# Side-chain swaps in a nanobody against a CARD domain-containing protein

The target is a CARD domain-containing protein from Bilateria.

Target sequence, possibly one domain of the protein: MDEKHKELLELHRSKFVRAIDVDRIYSILKSADVLSDDDISTINSQTSKTAKVEKLLDILPSKGMLAFQNLCHALETTYPHLLTLMFLGGNHKNATVATLTI

Starting nanobody, numbered sequentially like the target: QVQLQESGGGLVQAGGSLRLSCAASEHTDSMLLLGWFRQAPGKEREFVAAITGRGGPTYYADSVKGRFTISRDNAKRTQYLQMSSLKPEDTAVYYCAAVPWREVYSPNEFDVYWGQGTQVTVSS

Backbone model:
């Protein structure tokens, strides 16, 4: 996972832990080969919903360069307010002013 | 790069309505997020509304919920902000924003693209 994506996930960690039910996003993350069956078993062994999300967020940074993008695909239909928070909430590092010329 | 241009701002009396448009150089389905922000004189730019580029879920600031509606038209490459029950405190420059999916796939820092803004003035 890219360092900028790791930083963004860490910045919003508490919001993710409060909002996400991991069962809603497993199928997308597994079909994209982000999570293995062993990873899902490890996450599911946690005793609470919040502990499962904590474990997911501990594992994801090690799951390759496409892990973040596939998380965003999973969130697009399940938790779109988390996408809004990450990309449009607060001070984004890179803002570009654009004008459409006709 | 995504080019964005707002239109539809103006002067309106309190209780009135306006529809803002934001034309884009790309189809809205290529965007992760579309949104509107506003900035009143002497204040920071604040979030107003967002919609996923594929026309899915919407999200609103509490101050505009129930009064404003964001939408998009992929074929016209346009997002809209329908504003109703306008109040003097809604007076601001309104900016449209877009986050392309390709920015999410980039290994570099991703950009939020902004329009130049359109003035909305609500008189009492």
């Amino acid at each position: 996972m890219d360092e900028k994506h790791k930083e963004l996930l860490e910045l919003h960690r508490s919001k993710f832990v409060r909002a996400i039910d991991v069962d809603r996003i497993y199928s997308i993350l597994k079909s994209a080969d982000v999570l293995s069956d062993d990873d899902i078993s490890t996450i599911n062994s946690q005793t609470s919903k919040t502990a499962k999300v904590e474990k997911l967020l501990d594992i994801l940074p090690s799951k390759g360069m496409l892990a973040f993008q596939n998380l965003c695909h999973a969130l697009e239909t399940t938790y779109p307010h988390l996408l809004t928070l990450m990309f449009l909430g607060g001070n984004h590092k890179n803002a570009t002013v654009a004008t459409l010329t006709i | 790069q995504v080019q964005l241009q707002e239109s539809g701002g103006g002067l309106v009396q309190a209780g009135g309505s306006l529809r803002l448009s934001c034309a884009a150089s790309e189809h809205t389905d290529s965007m992760l997020l579309l949104g509107w922000f506003r900035q009143a004189p002497g204040k920071e730019r604040e979030f107003v509304a967002a919609i996923t580029g594929r026309g899915g879920p919407t999200y609103y600031a509490d101050s505009v919920k129930g009064r404003f509606t964001i939408s998009r038209d992929n074929a016209k490459r346009t997002q809209y902000l329908q504003m109703s029950s306008l109040k003097p405190e809604d007076t601001a420059v309104y900016y449209c924003a877009a986050v392309p999916w390709r920015e999410v796939y980039s290994p570099n820092e991703f950009d939020v693209y902004w329009g130049q803004g359109t003035q909305v003035t609500v008189s009492s």

All structures and effects on binding described here are computed rather than measured, and they may be mistaken.

## 1. D111Q

D111, in the nanobody's CDR3, only grazes target H92, N94 and T96. With glutamine in its place, computed binding goes up. Q111 forms a hydrogen bond to target T96, probably helped by its longer, uncharged side chain. D111Q is carried forward in the parent sequence, the best design so far, against which each new variant is compared.

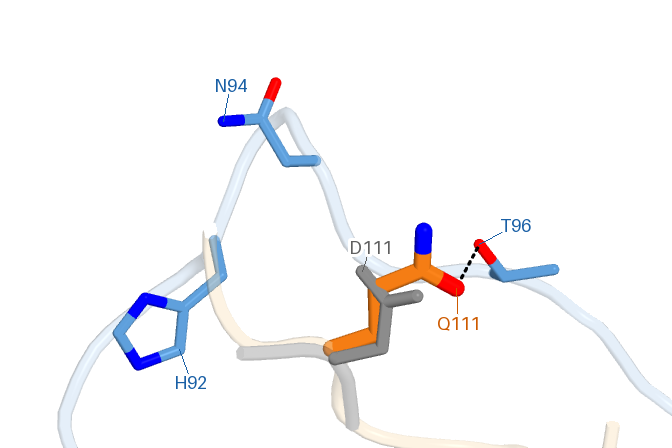
D111Q near target H92, N94 and T96, with the old side chain gray, the new one orange and target residues blue. Dashes in these pictures mark polar contacts in a single prediction; the text follows the consensus of the predictions, so the two can differ.

## 2. L33M

L33 in CDR1 rests against a hydrophobic helical patch formed by target L83, F87 and L88. The swap to methionine lowers computed binding. M33 keeps target L83 and L88 but loses F87, suggesting that a flexible, unbranched chain fits this space less well. The parent sequence keeps leucine.

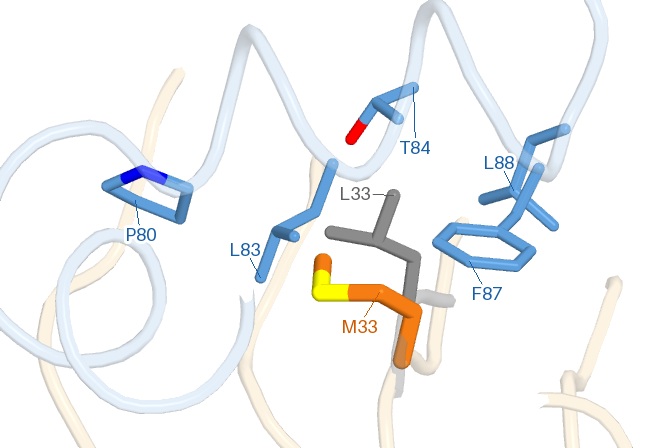
L33M with target P80, L83, T84, F87 and L88.

## 3. F110L

The ring of CDR3 residue F110 lies against target L8 and F87. Computed binding is about the same with leucine. The nanobody shifts, and L110 touches target F87 but not L8, so a smaller hydrophobic group appears sufficient here. The swap is not retained.

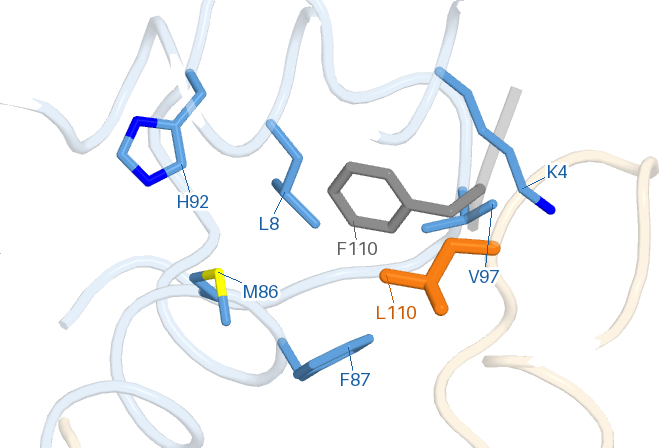
F110L with target K4, L8, M86, F87, H92 and V97.

## 4. L33S

Serine replaces the CDR1 leucine that contacts target L83, F87 and L88. Computed binding goes down sharply, and the variant is dropped. S33 merely brushes target T84, and the pose moves. Nanobody T52 gains target P80, but F47 leaves target T84, and S106 and N108 lose backbone hydrogen bonds to target K4. A small polar side chain probably leaves the hydrophobic patch poorly covered.

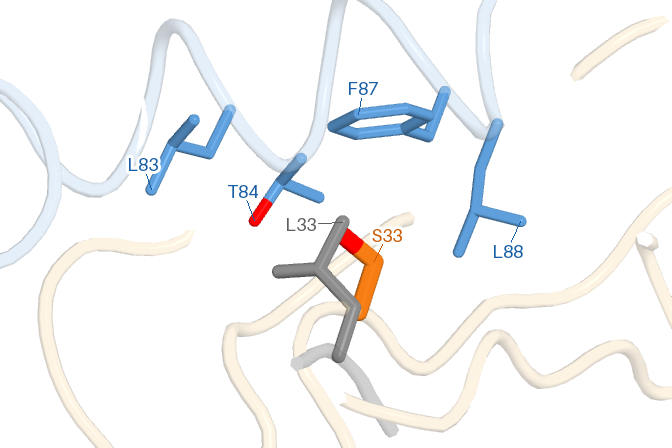
L33S with target L83, T84, F87 and L88.

## 5. Y59V

Y59 in CDR2 leans on target H81 and T84. Valine raises computed binding. In a shifted pose, V59 contacts target P80 and H81 and nanobody P57 reaches target T77, although nanobody V104 loses its backbone hydrogen bond to target Q69. Removing the bulky ring may let CDR2 settle more comfortably against the helical surface. The parent sequence becomes Y59V/D111Q.

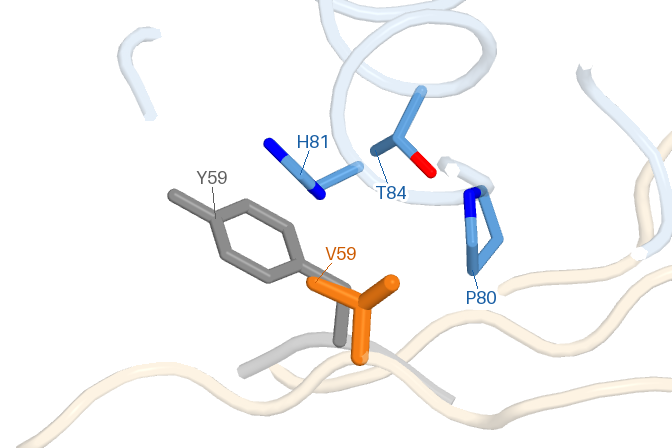
Y59V with target P80, H81 and T84.

## 6. T52H

This swap puts histidine at T52, a CDR2 residue that touches target E76. The result is a large fall in computed binding, and threonine stays. H52 reaches target E76, P80 and L83, but the nanobody moves: its L33 trades target L83 for T84, P57 loses target T77, and V59 loses target P80. The ring seems to make its own contacts by displacing its neighbors.

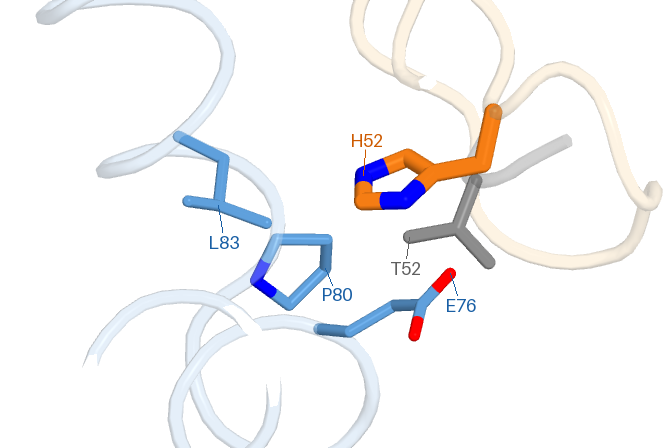
T52H with target E76, P80 and L83.

## 7. L33M

Methionine is now placed in the Y59V/D111Q background, where nanobody L33 contacts target L83, F87 and L88. Computed binding goes down. M33 touches target L83 and T84 but neither F87 nor L88, and a new contact between nanobody Q3 and target L100 does not compensate. Hydrophobicity alone is apparently insufficient, and leucine is kept.

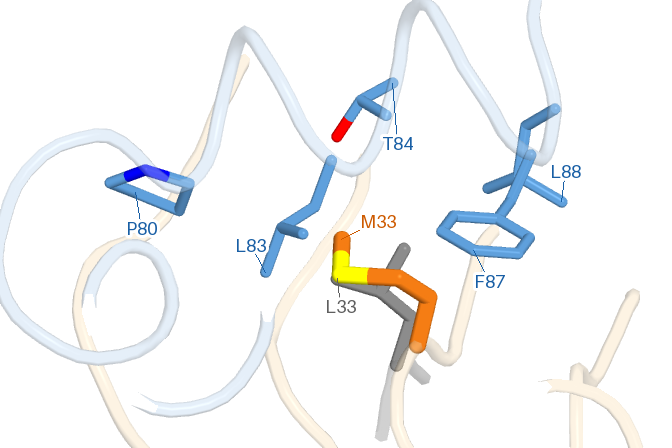
L33M with target P80, L83, T84, F87 and L88.

## 8. L33I

Isoleucine moves the branch point of nanobody L33, which meets target L83, F87 and L88, closer to the backbone. This lowers computed binding, so the parent sequence stands. The pose changes, leaving I33 against target T84 and L88 and away from L83 and F87. Because the two side chains are isomers, shape is the likely cause.

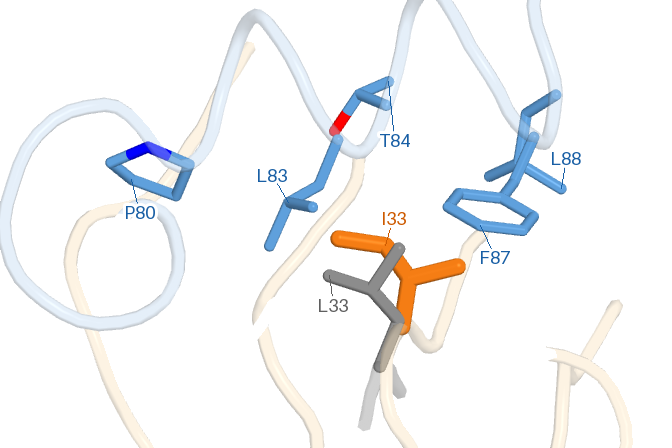
L33I with target P80, L83, T84, F87 and L88.

## 9. L33E

Glutamate introduces a negative charge where nanobody L33 contacts target L83, F87 and L88. Computed binding drops steeply, and the swap is discarded. E33 still touches target L83 and L88, and it forms hydrogen bonds to the side chain and backbone of target T84. These probably cannot repay the cost of stripping water from a carboxylate in nonpolar surroundings.

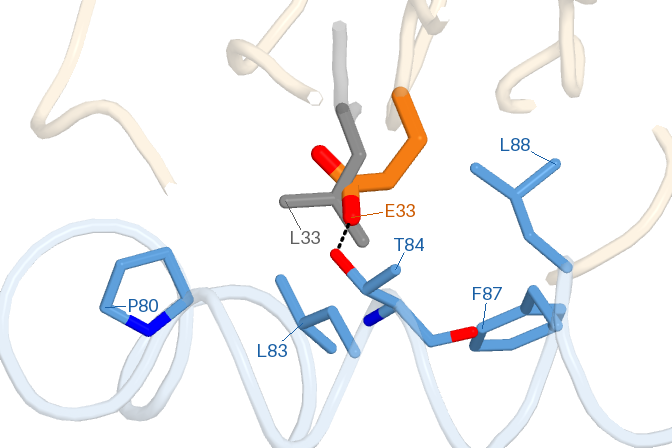
L33E with target P80, L83, T84, F87 and L88.

## 10. L32N

The neighboring CDR1 residue, L32, sits against target L83 and F87. With asparagine, computed binding goes far down. The variant has no reliably predicted binding arrangement, so its contacts cannot be described. A polar amide is plausibly a poor partner for these nonpolar side chains, and L32 remains.

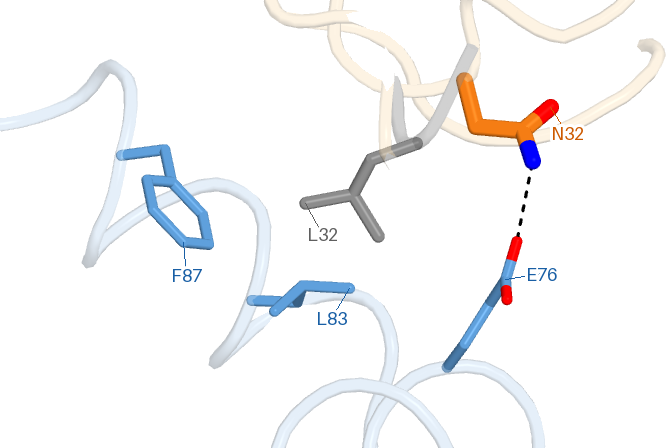
L32N with target E76, L83 and F87.

## 11. P107E

P107 in CDR3 makes only glancing contact with target D2 and K4. Glutamate leaves computed binding essentially unchanged. E107 is just as loosely engaged, with no salt bridge to target K4. As the pose shifts, nanobody V104 regains its backbone hydrogen bond to target Q69 and Y105 meets target L66, without net benefit. The position seems peripheral, and the parent sequence keeps proline.

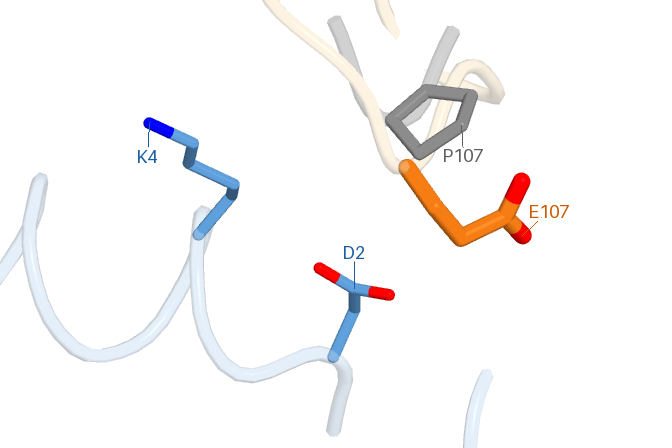
P107E with target D2 and K4.

## 12. W101F

The indole of CDR3 residue W101 spans target C72, H73 and E76 along a helix. Replacing it with phenylalanine sends computed binding sharply down. F101 retains only target H73, which suggests that the smaller ring cannot cover the same stretch. Tryptophan stays.

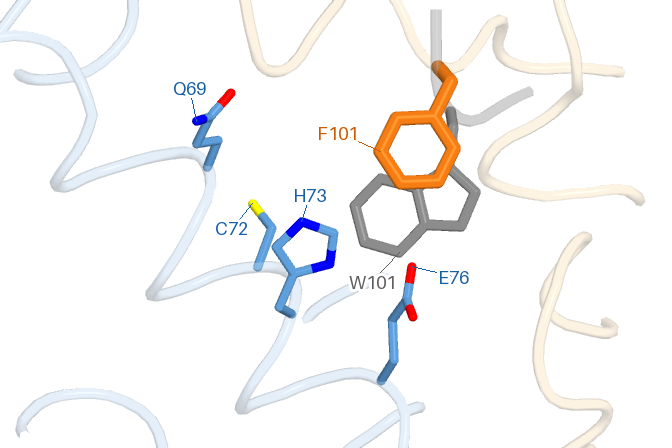
W101F with target Q69, C72, H73 and E76.

## 13. V99S

V99 in CDR3 contacts target F87 and L88. Serine causes a large drop in computed binding and is not adopted. In a shifted pose, S99 instead touches target T84 and forms a hydrogen bond to it. Nanobody L32 trades target F87 for E76, L33 loses target L88, T52 moves from target E76 to P80, and Y105 gains target C72. Valine probably helps hold both CDR1 and CDR3 on the hydrophobic patch.

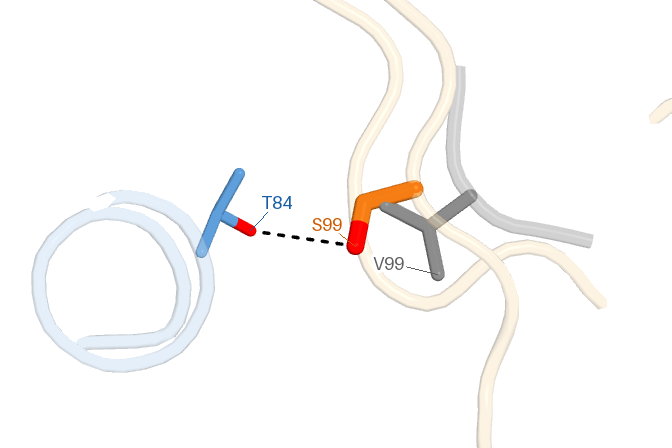
V99S with target T84, the old binder laid onto the new pose.

## 14. P57G

P57 in CDR2 rests on target T77 and P80. Computed binding goes up with glycine. The pose shifts, and G57 only skims target E76 and P80, so direct contacts do not explain the gain. Freeing the backbone from the proline ring may allow a better loop conformation. The parent sequence becomes P57G/Y59V/D111Q.

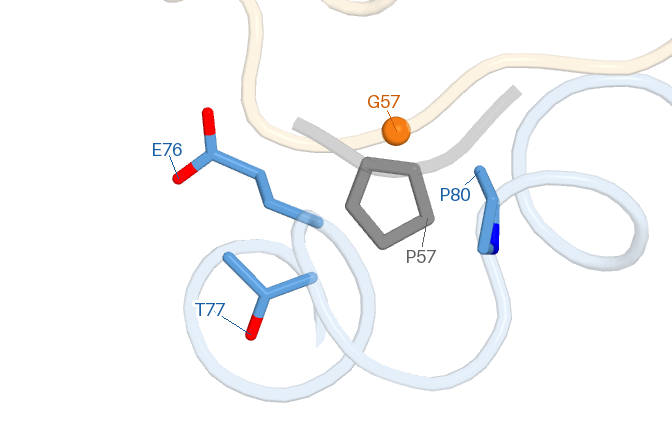
P57G with target E76, T77 and P80.

## 15. L33P

In this parent sequence, nanobody L33 contacts target L83 and L88. Proline brings computed binding far down, and no dependable model of the complex emerges. It lacks leucine's reach and a backbone NH, so it may both uncover the patch and distort CDR1. The swap is dropped.

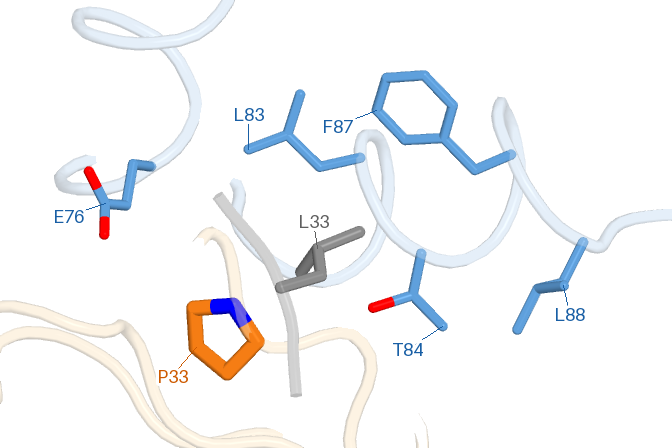
L33P with target E76, L83, T84, F87 and L88.

## 16. L33F

Phenylalanine enlarges the CDR1 side chain that lies against target L83 and L88. Computed binding falls steeply, and leucine is retained. F33 touches target P80, L83, T84 and L88, but the pose moves and nanobody R54 loses its salt bridge to target E76. The ring is probably too bulky to fit without disturbing the surrounding interface.

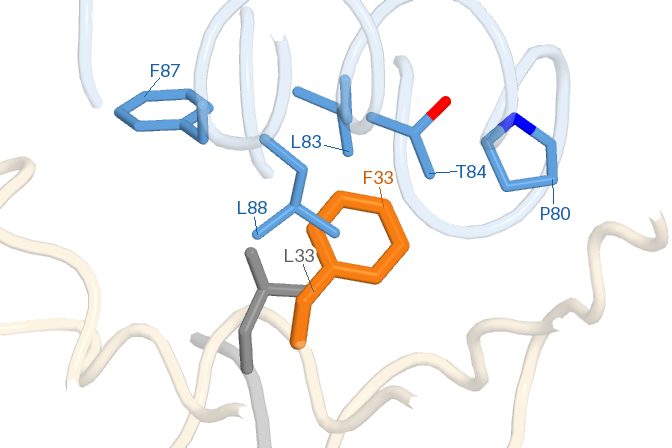
L33F with target P80, L83, T84, F87 and L88.

## 17. S106A

S106 in CDR3 has only marginal contact with target H5. Alanine makes no appreciable difference to computed binding. Nanobody A106 and N108 both gain backbone hydrogen bonds to target K4, without evident benefit. The serine hydroxyl appears dispensable, but the parent sequence is left as it is.

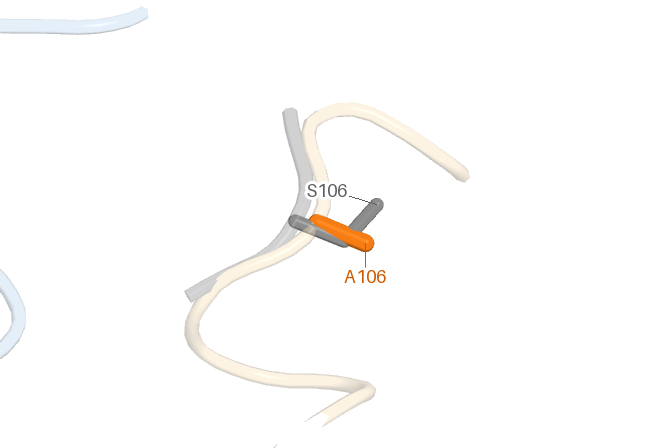
S106A, with no target residue close enough to be drawn.

## What the predictions favor

The best design is P57G/Y59V/D111Q. Its computed binding is far above that of the starting nanobody, and its interface is predicted with confidence.

Final sequence: QVQLQESGGGLVQAGGSLRLSCAASEHTDSMLLLGWFRQAPGKEREFVAAITGRGGGTVYADSVKGRFTISRDNAKRTQYLQMSSLKPEDTAVYYCAAVPWREVYSPNEFQVYWGQGTQVTVSS

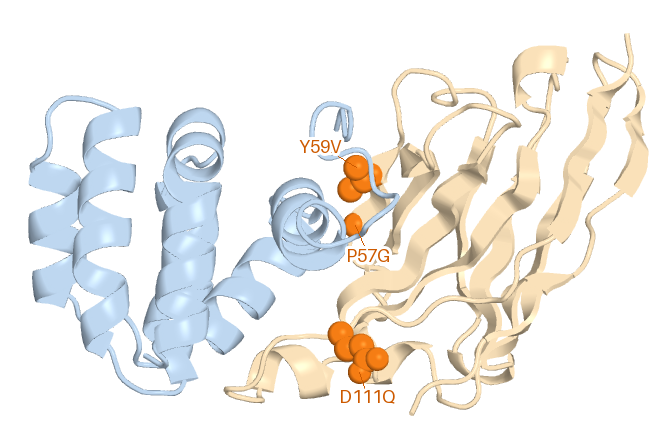
The whole final complex, with the target pale blue, the nanobody pale orange and side chains that differ from the start as orange spheres.

The predictions favor closely fitted hydrophobic side chains over target L83, F87 and L88, supplied by nanobody L32, L33 and V99. Polar replacements at these positions sharply lower computed binding, even when they add hydrogen bonds. At position 33, leucine outperforms every alternative tried, including other hydrophobic residues. Nanobody F37, V104, F110 and V112 also contact this patch, and position 110 tolerates leucine.

Along target C72, H73 and E76, the broad ring of nanobody W101 is preferred to phenylalanine. Nanobody R54 forms a salt bridge to target E76, although its contribution is not tested separately. Near target E76, P80 and H81, the predictions favor compact CDR2 residues: threonine over histidine at 52, glycine over proline at 57 and valine over tyrosine at 59.

At the periphery, glutamine is favored over aspartate at nanobody position 111, though its hydrogen bond to target T96 is not evident in the final model. The swaps tried at nanobody positions 106 and 107 matter little. The changes to avoid are polarity or charge on the hydrophobic patch, proline at position 33, a smaller ring at 101, and bulky side chains that gain local contacts while shifting the rest of the nanobody out of place.